Side-chain changes in a minibinder designed against an RNA 2',3'-cyclic phosphodiesterase

The target was the RNA 2',3'-cyclic phosphodiesterase from Alkalibacillus.

Target sequence: MSHYFIGIKVPHEIGQKLVQTQQALKPHASYKNWVHQDDFHITLKFLGHVDESLIPKLKEDLTQIELSNPIDLEVNRTSYFGKPTQPRVLFAEVAFNQVLESLKNKVEDVAIQYGFSKEKRAFKPHITLAKKWRDHTVECDSNVLEQIFNPSLDFRVNTFQLFQIHPSEEPKYQAIDQFQFVEIGDI

Starting binder sequence: MTLRELFEELAADIREAPRGGYFAISPHDLFDELAEQSVRDGSSDETLNRFMDELIAELDRRQ

The two are predicted to dock like this:
Amino acid sequence: MSHYFIGIKVPHEIGQKLVQTQQALKPHASYKNWVHQDDFHITLKFLGHVDESLIPKLKEDLTQIELSNPIDLEVNRTSYFGKPTQPRVLFAEVAFNQVLESLKNKVEDVAIQYGFSKEKRAFKPHITLAKKWRDHTVECDSNVLEQIFNPSLDFRVNTFQLFQIHPSEEPKYQAIDQFQFVEIGDI
Amino acid sequence: MTLRELFEELAADIREAPRGGYFAISPHDLFDELAEQSVRDGSSDETLNRFMDELIAELDRRQ
């Protein structure tokens, strides 16, 4: 059984800074899973199970997505979802970016052709830092978590990826293809 | 822990979180937990997909 998603891999140097943020957060939280530095990403579309016979065509369709600009991303605060005292997921927020949202919409349009549902929820781009609260007897102060943040991170991306998920591995996300849009220096 | 027990834990977390809370456009992190558990307990693809569908229904009820 193979599960897939479409997303943007976080550059290695930015991932190293996210690890520093994880270390600063750890004394204030109780998580089972701190995301591996090679697994940081922004999800554009979760696919789930895809028949492997369809993967070659899916790659062809994703290759045809056109973006004329690189995406300049800002990552500037920690947030969470779940219970405020024991949040299920801790993440770095990605600032609103119109080109990123355009890419998400184009990726979703391709996925719909394969029978995947359109998402009802608003696009909230983020980079997961930790998940699965560990000790039910421990509570955090979520205001403290939200205040622990490295200096703003700014970075440019010009690719997105199709990832295969390997649930029993670490790192668990394998980029099985990469899709180029505007290359830095071609403008 | 079984896949059903994990699903019930996730569903409870969803119900207990503040209404109208933050959600990504994909519940990827929650599905990743279910997928890991299905490998550990040997659940079929069909069983995993059913729980993923039920998890989406829980999220939709919280919108």
């Amino acid at each position: 059984m193979s599960h897939y998603f479409i997303g943007i891999k976080v550059p290695h140097e930015i991932g190293q800074k996210l690890v520093q943020t994880q270390q600063a957060l750890k004394p204030h939280a109780s998580y089972k899973n701190w995301v591996h530095q090679d697994d940081f990403h922004i999800t554009l579309k979760f696919l789930g199970h895809v028949d492997e016979s369809l993967i070659p065509k899916l790659k062809e369709d994703l290759t045809q997505i056109e973006l004329s600009n690189p995406i300049d991303l800002e990552v500037n605060r920690t947030s969470y979802f779940g219970k405020p005292t024991q949040p299920r997921v801790l993440f770095a927020e990605v600032a609103f970016n119109q080109v990123l949202e355009s890419l998400k919409n184009k990726v979703e349009d391709v996925a719909i052709q394969y029978g995947f549902s359109k998402e009802k929820r608003a696009f909230k781009p983020h980079i997961t830092l930790a998940k699965k609260w560990r000790d039910h007897t421990v509570e955090c102060d979520s205001n403290v978590l939200e205040q622990i943040f490295n200096p703003s991170l700014d970075f440019r991306v010009n690719t997105f990826q199709l990832f295969q998920i390997h649930p029993s591995e670490e790192p668990k996300y394998q980029a099985i293809d990469q899709f180029q849009f505007v290359e830095i220096g071609d403008i | 822990m079984t896949l059903r027990e994990l699903f019930e834990e996730l569903a409870a977390d969803i119900r207990e979180a503040p209404r109208g809370g933050y959600f990504a456009i994909s519940p990827h992190d929650l599905f990743d937990e279910l997928a890991e558990q299905s490998v550990r307990d040997g659940s079929s693809d069909e069983t995993l997909n059913r729980f993923m569908d039920e998890l989406i229904a829980e999220l939709d009820r919280r919108q």

All structures, and all gains, losses and neutral effects described here, were computed rather than measured.

In round 1, once binder alanine 17 was changed to leucine, the design became a weaker predicted binder than the starting sequence, which served as the reference. Ala17, in the first helix, had rested on target Gly82, and leucine reached Phe81 as well. The added hydrophobic contact brought no benefit, perhaps because a larger side chain was awkward so close to the target backbone.

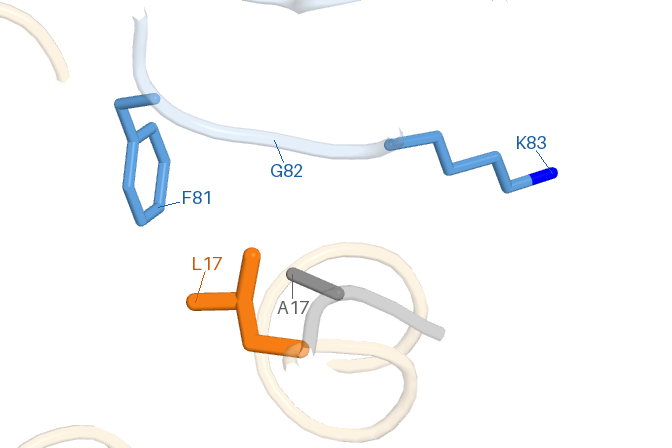
Binder alanine 17 to leucine beside target Phe81, Gly82 and Lys83, with the old side chain gray, the new one orange and target residues blue. The close-ups each come from a single predicted structure, whose polar contacts are dashed; the description keeps to bonds found in a majority of the models.

In round 2, changing phenylalanine 31 to methionine in the second helix was predicted to be binding-neutral, and the reference stood. Both side chains packed against target Phe46, suggesting that a flexible hydrophobic group could stand in for the aromatic ring.

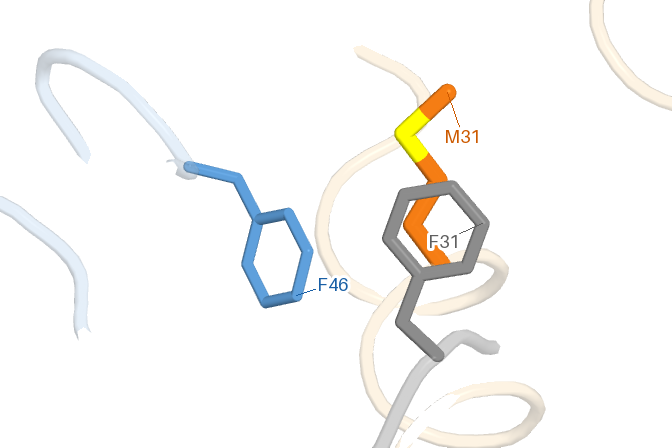
Binder phenylalanine 31 to methionine beside target Phe46.

In round 3, with proline 27 changed to alanine, leucine 30 to isoleucine, valine 39 to glycine and leucine 59 to alanine, the predicted affinity fell. The original residues had only grazed the target. Ala27 now met target Phe46, but Ile30 and Gly39 made no lasting contact, and binder Glu36 lost its salt bridge to target Lys172. No single change could be blamed, and none was kept.

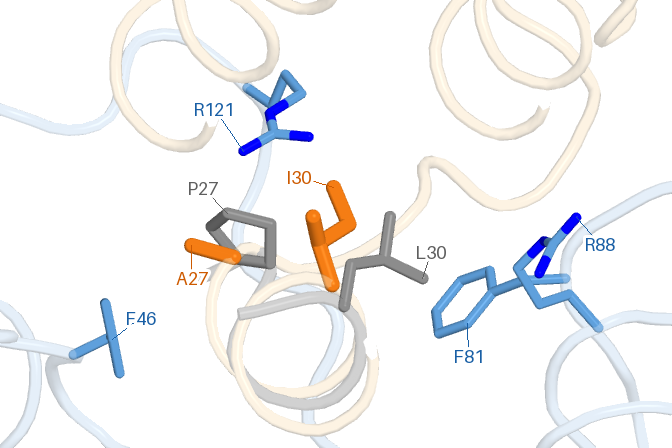
Binder proline 27 to alanine and leucine 30 to isoleucine, with target Phe46, Phe81, Arg88 and Arg121.

In round 4, when the binder acquired aspartate 32 to glutamate, the complex was predicted to be more stable. Asp32, in the second helix, had formed salt bridges with target Lys131 and Lys172 and a hydrogen bond with Tyr173. Glutamate kept the Lys131 bridge and the hydrogen bond, gave up Lys172, and packed on Phe46. Its extra methylene probably let it reach a hydrophobic surface while still presenting a charge to lysine. This design became the reference.

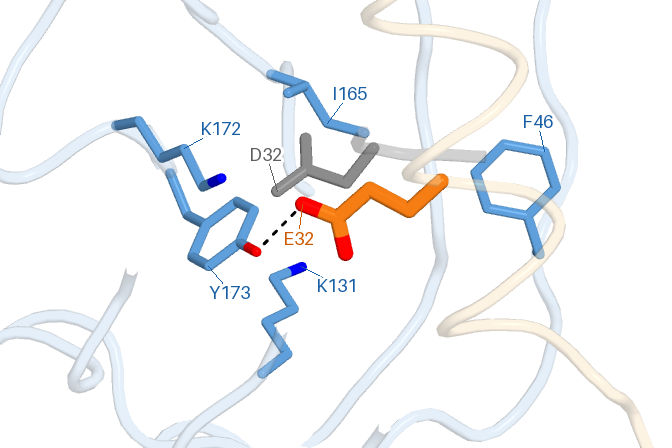
Binder aspartate 32 to glutamate among target Phe46, Lys131, Ile165, Lys172 and Tyr173.

In round 5, the predicted affinity conferred by alanine 17 to glycine, phenylalanine 31 to isoleucine, glutamate 33 to proline and methionine 52 to phenylalanine trailed far behind that of the reference. The binder could not be placed reliably, so no new contacts could be assigned. In the reference, Ala17 had touched target Gly82, Phe31 and Met52 had packed on target Phe46, and Glu33 had paired with target Arg88. Proline lacks both that charge and the amide hydrogen a helix needs, making it a plausible but unproven cause.

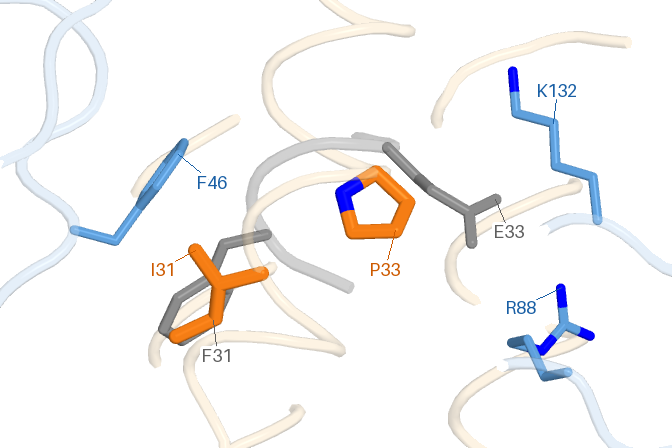
Binder phenylalanine 31 to isoleucine and glutamate 33 to proline, with target Phe46, Arg88 and Lys132.

In round 6, once aspartate 13 was changed to glutamate, glutamate 16 to isoleucine, glutamate 33 to asparagine and aspartate 60 to asparagine, the design was predicted to bind more weakly. The binder shifted on the target. Glu13 kept a salt bridge to target Arg88, but those from binder positions 9 and 33 disappeared. Ile16 lost touch with target Lys83, and Asn60 traded a bridge to Arg121 for a hydrogen bond to Ser117. Removing so much negative charge probably suited this basic surface poorly, and the set was dropped.

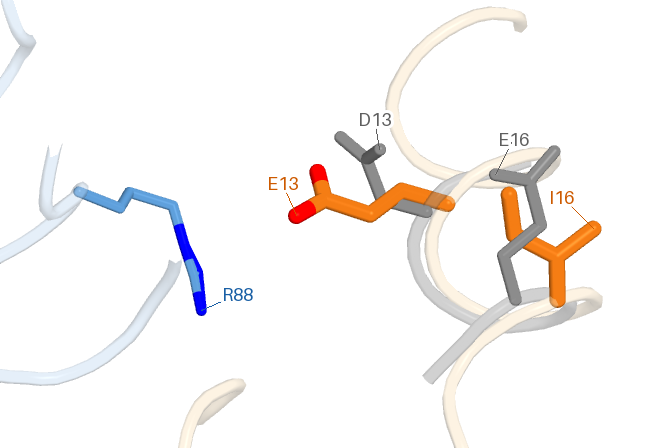
Binder aspartate 13 to glutamate and glutamate 16 to isoleucine near target Arg88, with the old binder overlaid on the new pose.

In round 7, changing alanine 35 to methionine had no appreciable effect on predicted binding, and the reference stayed. Ala35, in the second helix, had packed on target His3 and Phe46, whereas methionine packed on His3 and Ile165. The longer side chain seemed simply to exchange one hydrophobic partner for another.

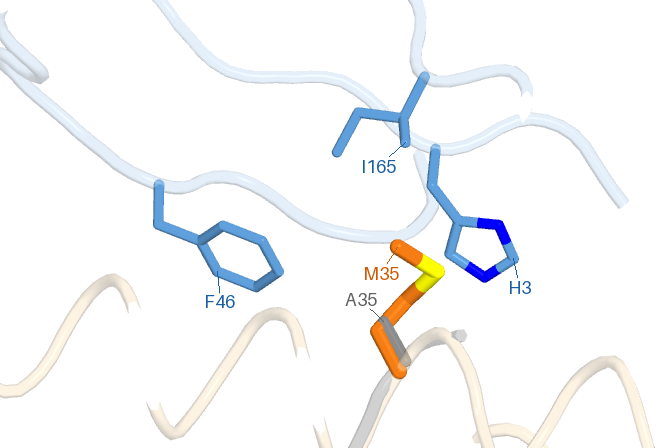
Binder alanine 35 to methionine beside target His3, Phe46 and Ile165.

In round 8, with leucine 10 changed to alanine, alanine 24 to isoleucine, glutamate 32 to leucine and glutamate 36 to leucine, the computed affinity dropped below that of the reference. Ala10 still touched target Arg88, and Ile24 reached Lys124. The new leucines packed broadly, Leu32 on target Phe5, Phe46, Ile165 and Tyr173, and Leu36 on Ile165, Pro167 and Lys172. However, the salt bridges to Lys131 and Lys172 and the hydrogen bond to Tyr173 were gone. Hydrophobic packing may have been a poor substitute for these, although the changes were not separated.

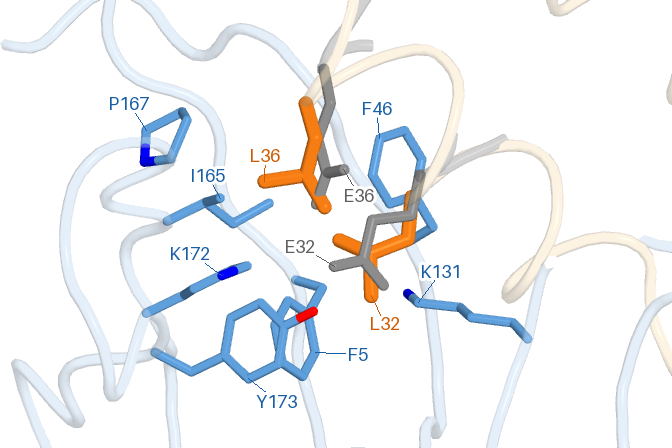
Binder glutamates 32 and 36 to leucine among target Phe5, Phe46, Lys131, Ile165, Pro167, Lys172 and Tyr173.

In round 9, when the binder acquired leucine 30 to alanine, the modelled complex was about as stable as before, and the reference was retained. Leu30, in the second helix, had packed on target Phe81, while alanine made no persistent contact, so that packing appeared dispensable. Binder Glu36 also took over target Lys131 and Tyr173 from Glu32, which turned to target Thr43.

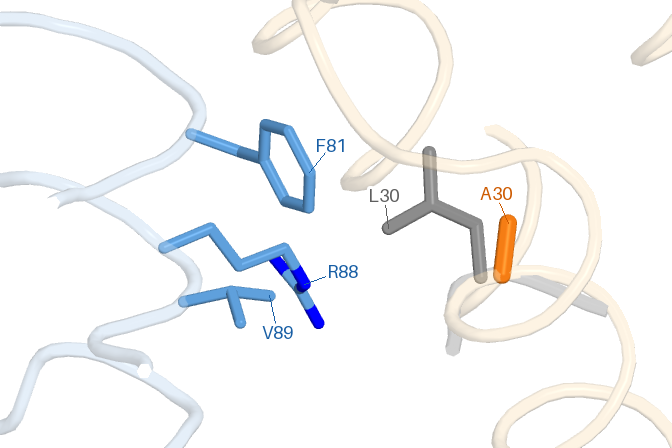
Binder leucine 30 to alanine near target Phe81, Arg88 and Val89.

In round 10, the predicted affinity conferred by aspartate 60 to leucine roughly equalled that of the reference, which was kept. At this position in the third helix, a salt bridge to target Arg121 gave way to packing on Lys120 and Arg121. The long aliphatic stems of these residues can accommodate a hydrophobic neighbour, which may have offset the lost charge pair.

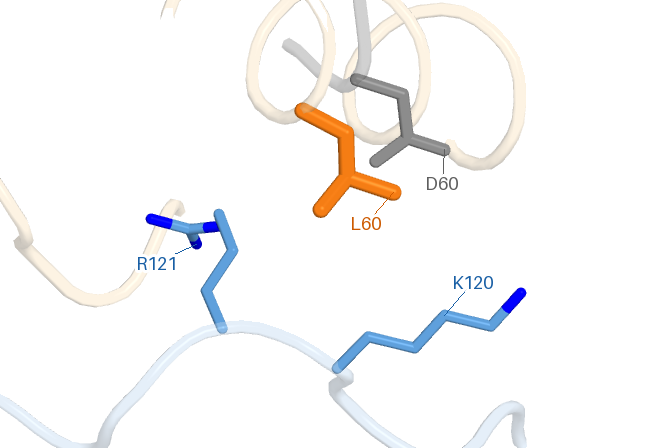
Binder aspartate 60 to leucine beside target Lys120 and Arg121.

In round 11, once aspartate 13 was changed to glycine, isoleucine 14 to leucine, alanine 17 to glycine and leucine 59 to methionine, the design became a far weaker predicted binder and was discarded. Positions 13, 14 and 17 lost their respective contacts with target Arg88, Phe81 and Gly82, while Met59 packed on Arg121 as leucine had. The glycines may also have loosened the first helix, but their share of the loss was not isolated.

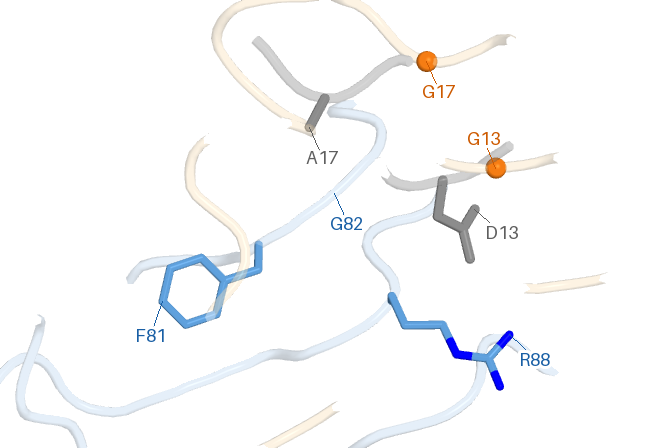
Binder aspartate 13 and alanine 17 to glycine, with target Phe81, Gly82 and Arg88.

In round 12, changing serine 26 to glycine was computed to be binding-neutral, leaving the reference in place. Neither residue, in the loop before the second helix, held a contact with the target. Binder Asp13 and Ile14 stopped packing on target Arg88 and Phe81, apparently at little cost.

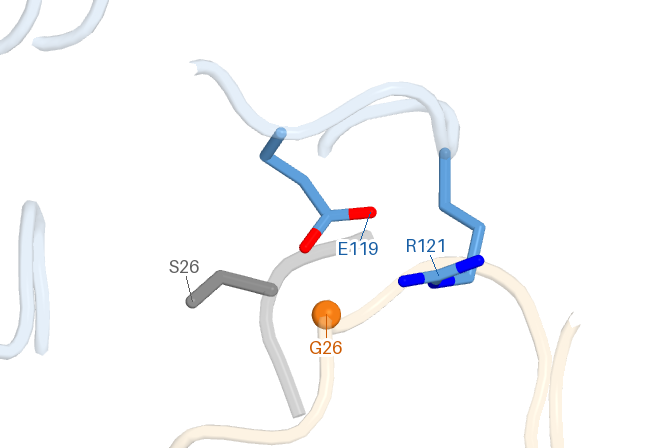
Binder serine 26 to glycine near target Glu119 and Arg121.

In round 13, with glutamate 9 changed to tryptophan, the predicted affinity for the target declined. Glu9, in the first helix, had formed a salt bridge with target Arg88, and tryptophan packed against the same residue. An indole ring can stack on arginine, but here the complementary charge seemed to be worth more, and glutamate was retained.

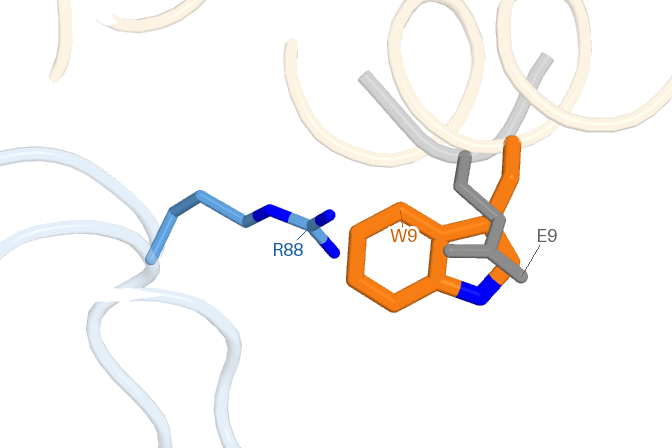
Binder glutamate 9 to tryptophan beside target Arg88.

In round 14, when the binder acquired leucine 30 to valine, the complex was predicted to be less stable than the reference. Valine only brushed target Phe81, where leucine had packed. That loss was an unlikely explanation, since alanine had given up the contact without penalty. Valine is β-branched and less suited to a helix than either residue, which may have mattered more. The isoleucine tried here in round 3 shared that branching.

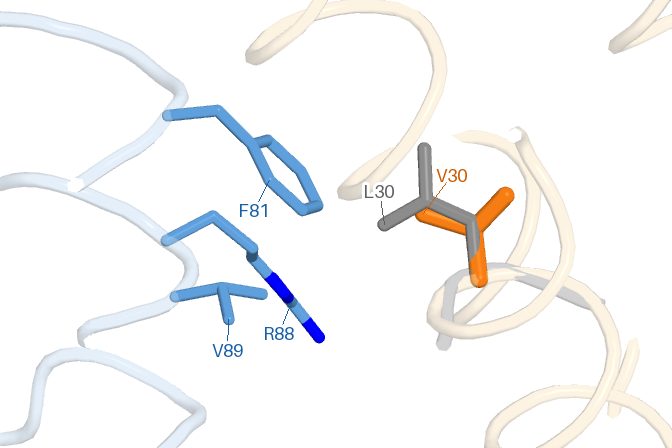
Binder leucine 30 to valine near target Phe81, Arg88 and Val89.

In round 15, the predicted affinity conferred by alanine 17 to asparagine fell short of that of the reference. Asparagine touched target Lys83 instead of Gly82. Binder Gly20 gained a backbone hydrogen bond to Gly82, but binder Asp13 lost its salt bridge to target Arg88. Taken with the leucine and glycine variants, this suggested that position 17 suited a residue that was both small and helix-favoring.

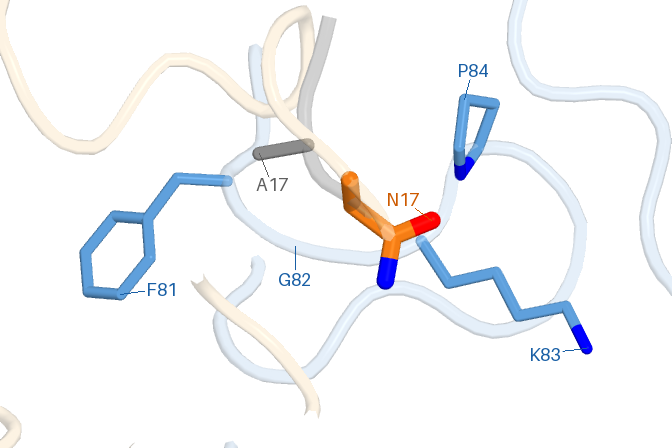
Binder alanine 17 to asparagine beside target Phe81, Gly82, Lys83 and Pro84.

In round 16, once isoleucine 56 was changed to methionine, the design was predicted to bind neither more tightly nor more weakly, and the reference was unchanged. Ile56, in the third helix, had only skimmed target Arg121, and methionine skimmed both Glu119 and Arg121. The position probably lay too far out for this exchange to matter.

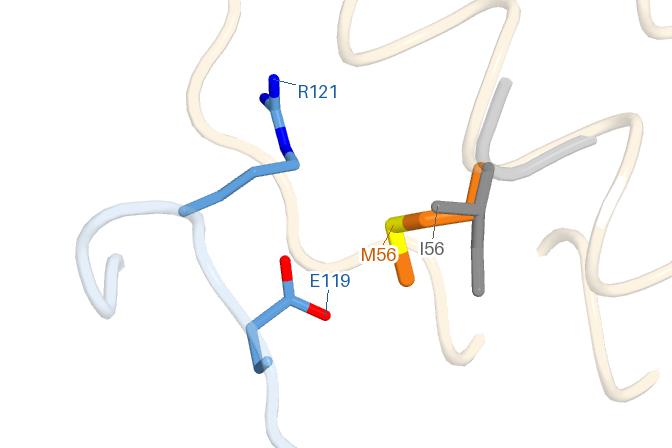
Binder isoleucine 56 to methionine near target Glu119 and Arg121.

In round 17, changing glutamate 36 to aspartate helped predicted binding, and this design became the reference. Both side chains, in the second helix, packed on target Pro167 and formed a salt bridge with Lys172, so the contacts did not explain the gain. A shorter, less flexible acid might pay a smaller entropic price for the same interaction.

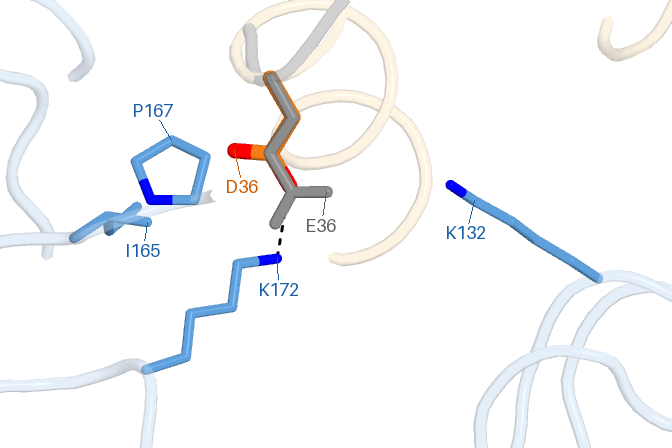
Binder glutamate 36 to aspartate among target Lys132, Ile165, Pro167 and Lys172.

In round 18, with phenylalanine 23 changed to glutamate, alanine 24 to proline, isoleucine 25 to proline and proline 27 to arginine, the predicted affinity rose. The binder shifted, and the loop leading into its second helix engaged the target more fully. Phe23 had made no stable contact, whereas Glu23 packed on target Phe81, bridged to Lys124 and formed a backbone hydrogen bond with Gly82. Pro25 lay against target Phe81, Arg88 and Val89, where isoleucine had touched Phe91 and His126. The backbones of both new prolines hydrogen-bonded to target Arg121, and their rings may have stiffened the loop.

Pro27 had scarcely reached target Glu119. Arg27 formed a salt bridge with it, packed on Phe46 and hydrogen-bonded to Ser117 and the Lys118 backbone, despite lying near the like charge of Lys45. Binder Ile14 and Glu16, meanwhile, lost their packing on target Phe81 and Lys83. The changes were carried forward together, and none could be credited alone.

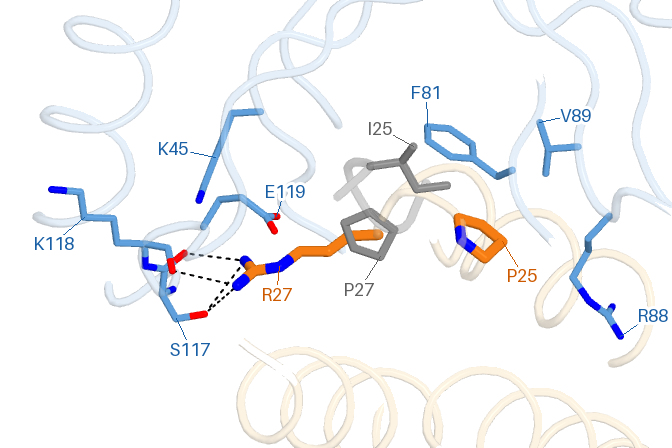
Binder isoleucine 25 to proline and proline 27 to arginine among target Lys45, Phe81, Arg88, Val89, Ser117, Lys118 and Glu119, with the old binder overlaid on the new pose.

The round 18 design was the best overall, combining the changes of rounds 4, 17 and 18. It was predicted to bind far better than the starting design, and its interface was modelled with confidence.

Final binder sequence: MTLRELFEELAADIREAPRGGYEPPSRHDLFEELADQSVRDGSSDETLNRFMDELIAELDRRQ

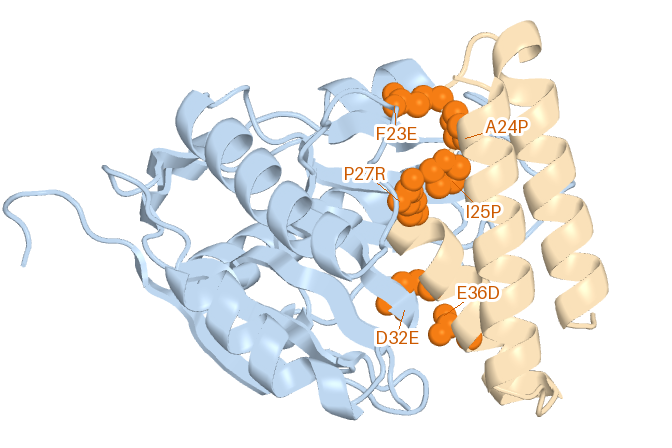
The final complex, with the target pale blue, the binder pale orange and side chains that differ from the start shown as orange spheres.

Overall, the predictions favored a binder that met this target's basic residues with well-placed acids. Binder Glu9, Asp13 and Glu33 paired with target Arg88, while Glu32 and Asp36 together engaged target Lys131, Lys132 and Lys172. Length mattered as well as charge, with glutamate preferred at position 32 and aspartate at 36. Binder His28 and Asp29, which were never varied, supplied hydrogen bonds to target Thr43, His126 and Thr128. Hydrophobic residues at binder positions 31 and 52 covered target Phe46, with methionine serving as well as phenylalanine at 31. Binder Glu23, Pro24, Pro25 and Arg27 were favored as a group, offering backbone hydrogen bonds, packing on target Phe81, and charges matched to target Lys124 and Glu119.

Binder positions 26, 35, 56 and 60 tolerated the single changes tried. The predictions favored keeping alanine at 17 and avoiding β-branching at 30. They also went against replacing the acids facing target Arg88, Lys131 and Lys172 with uncharged residues, and against putting glycine or proline inside the helices, although most of that evidence came from combined changes. Added hydrophobic contact did not by itself improve predicted binding.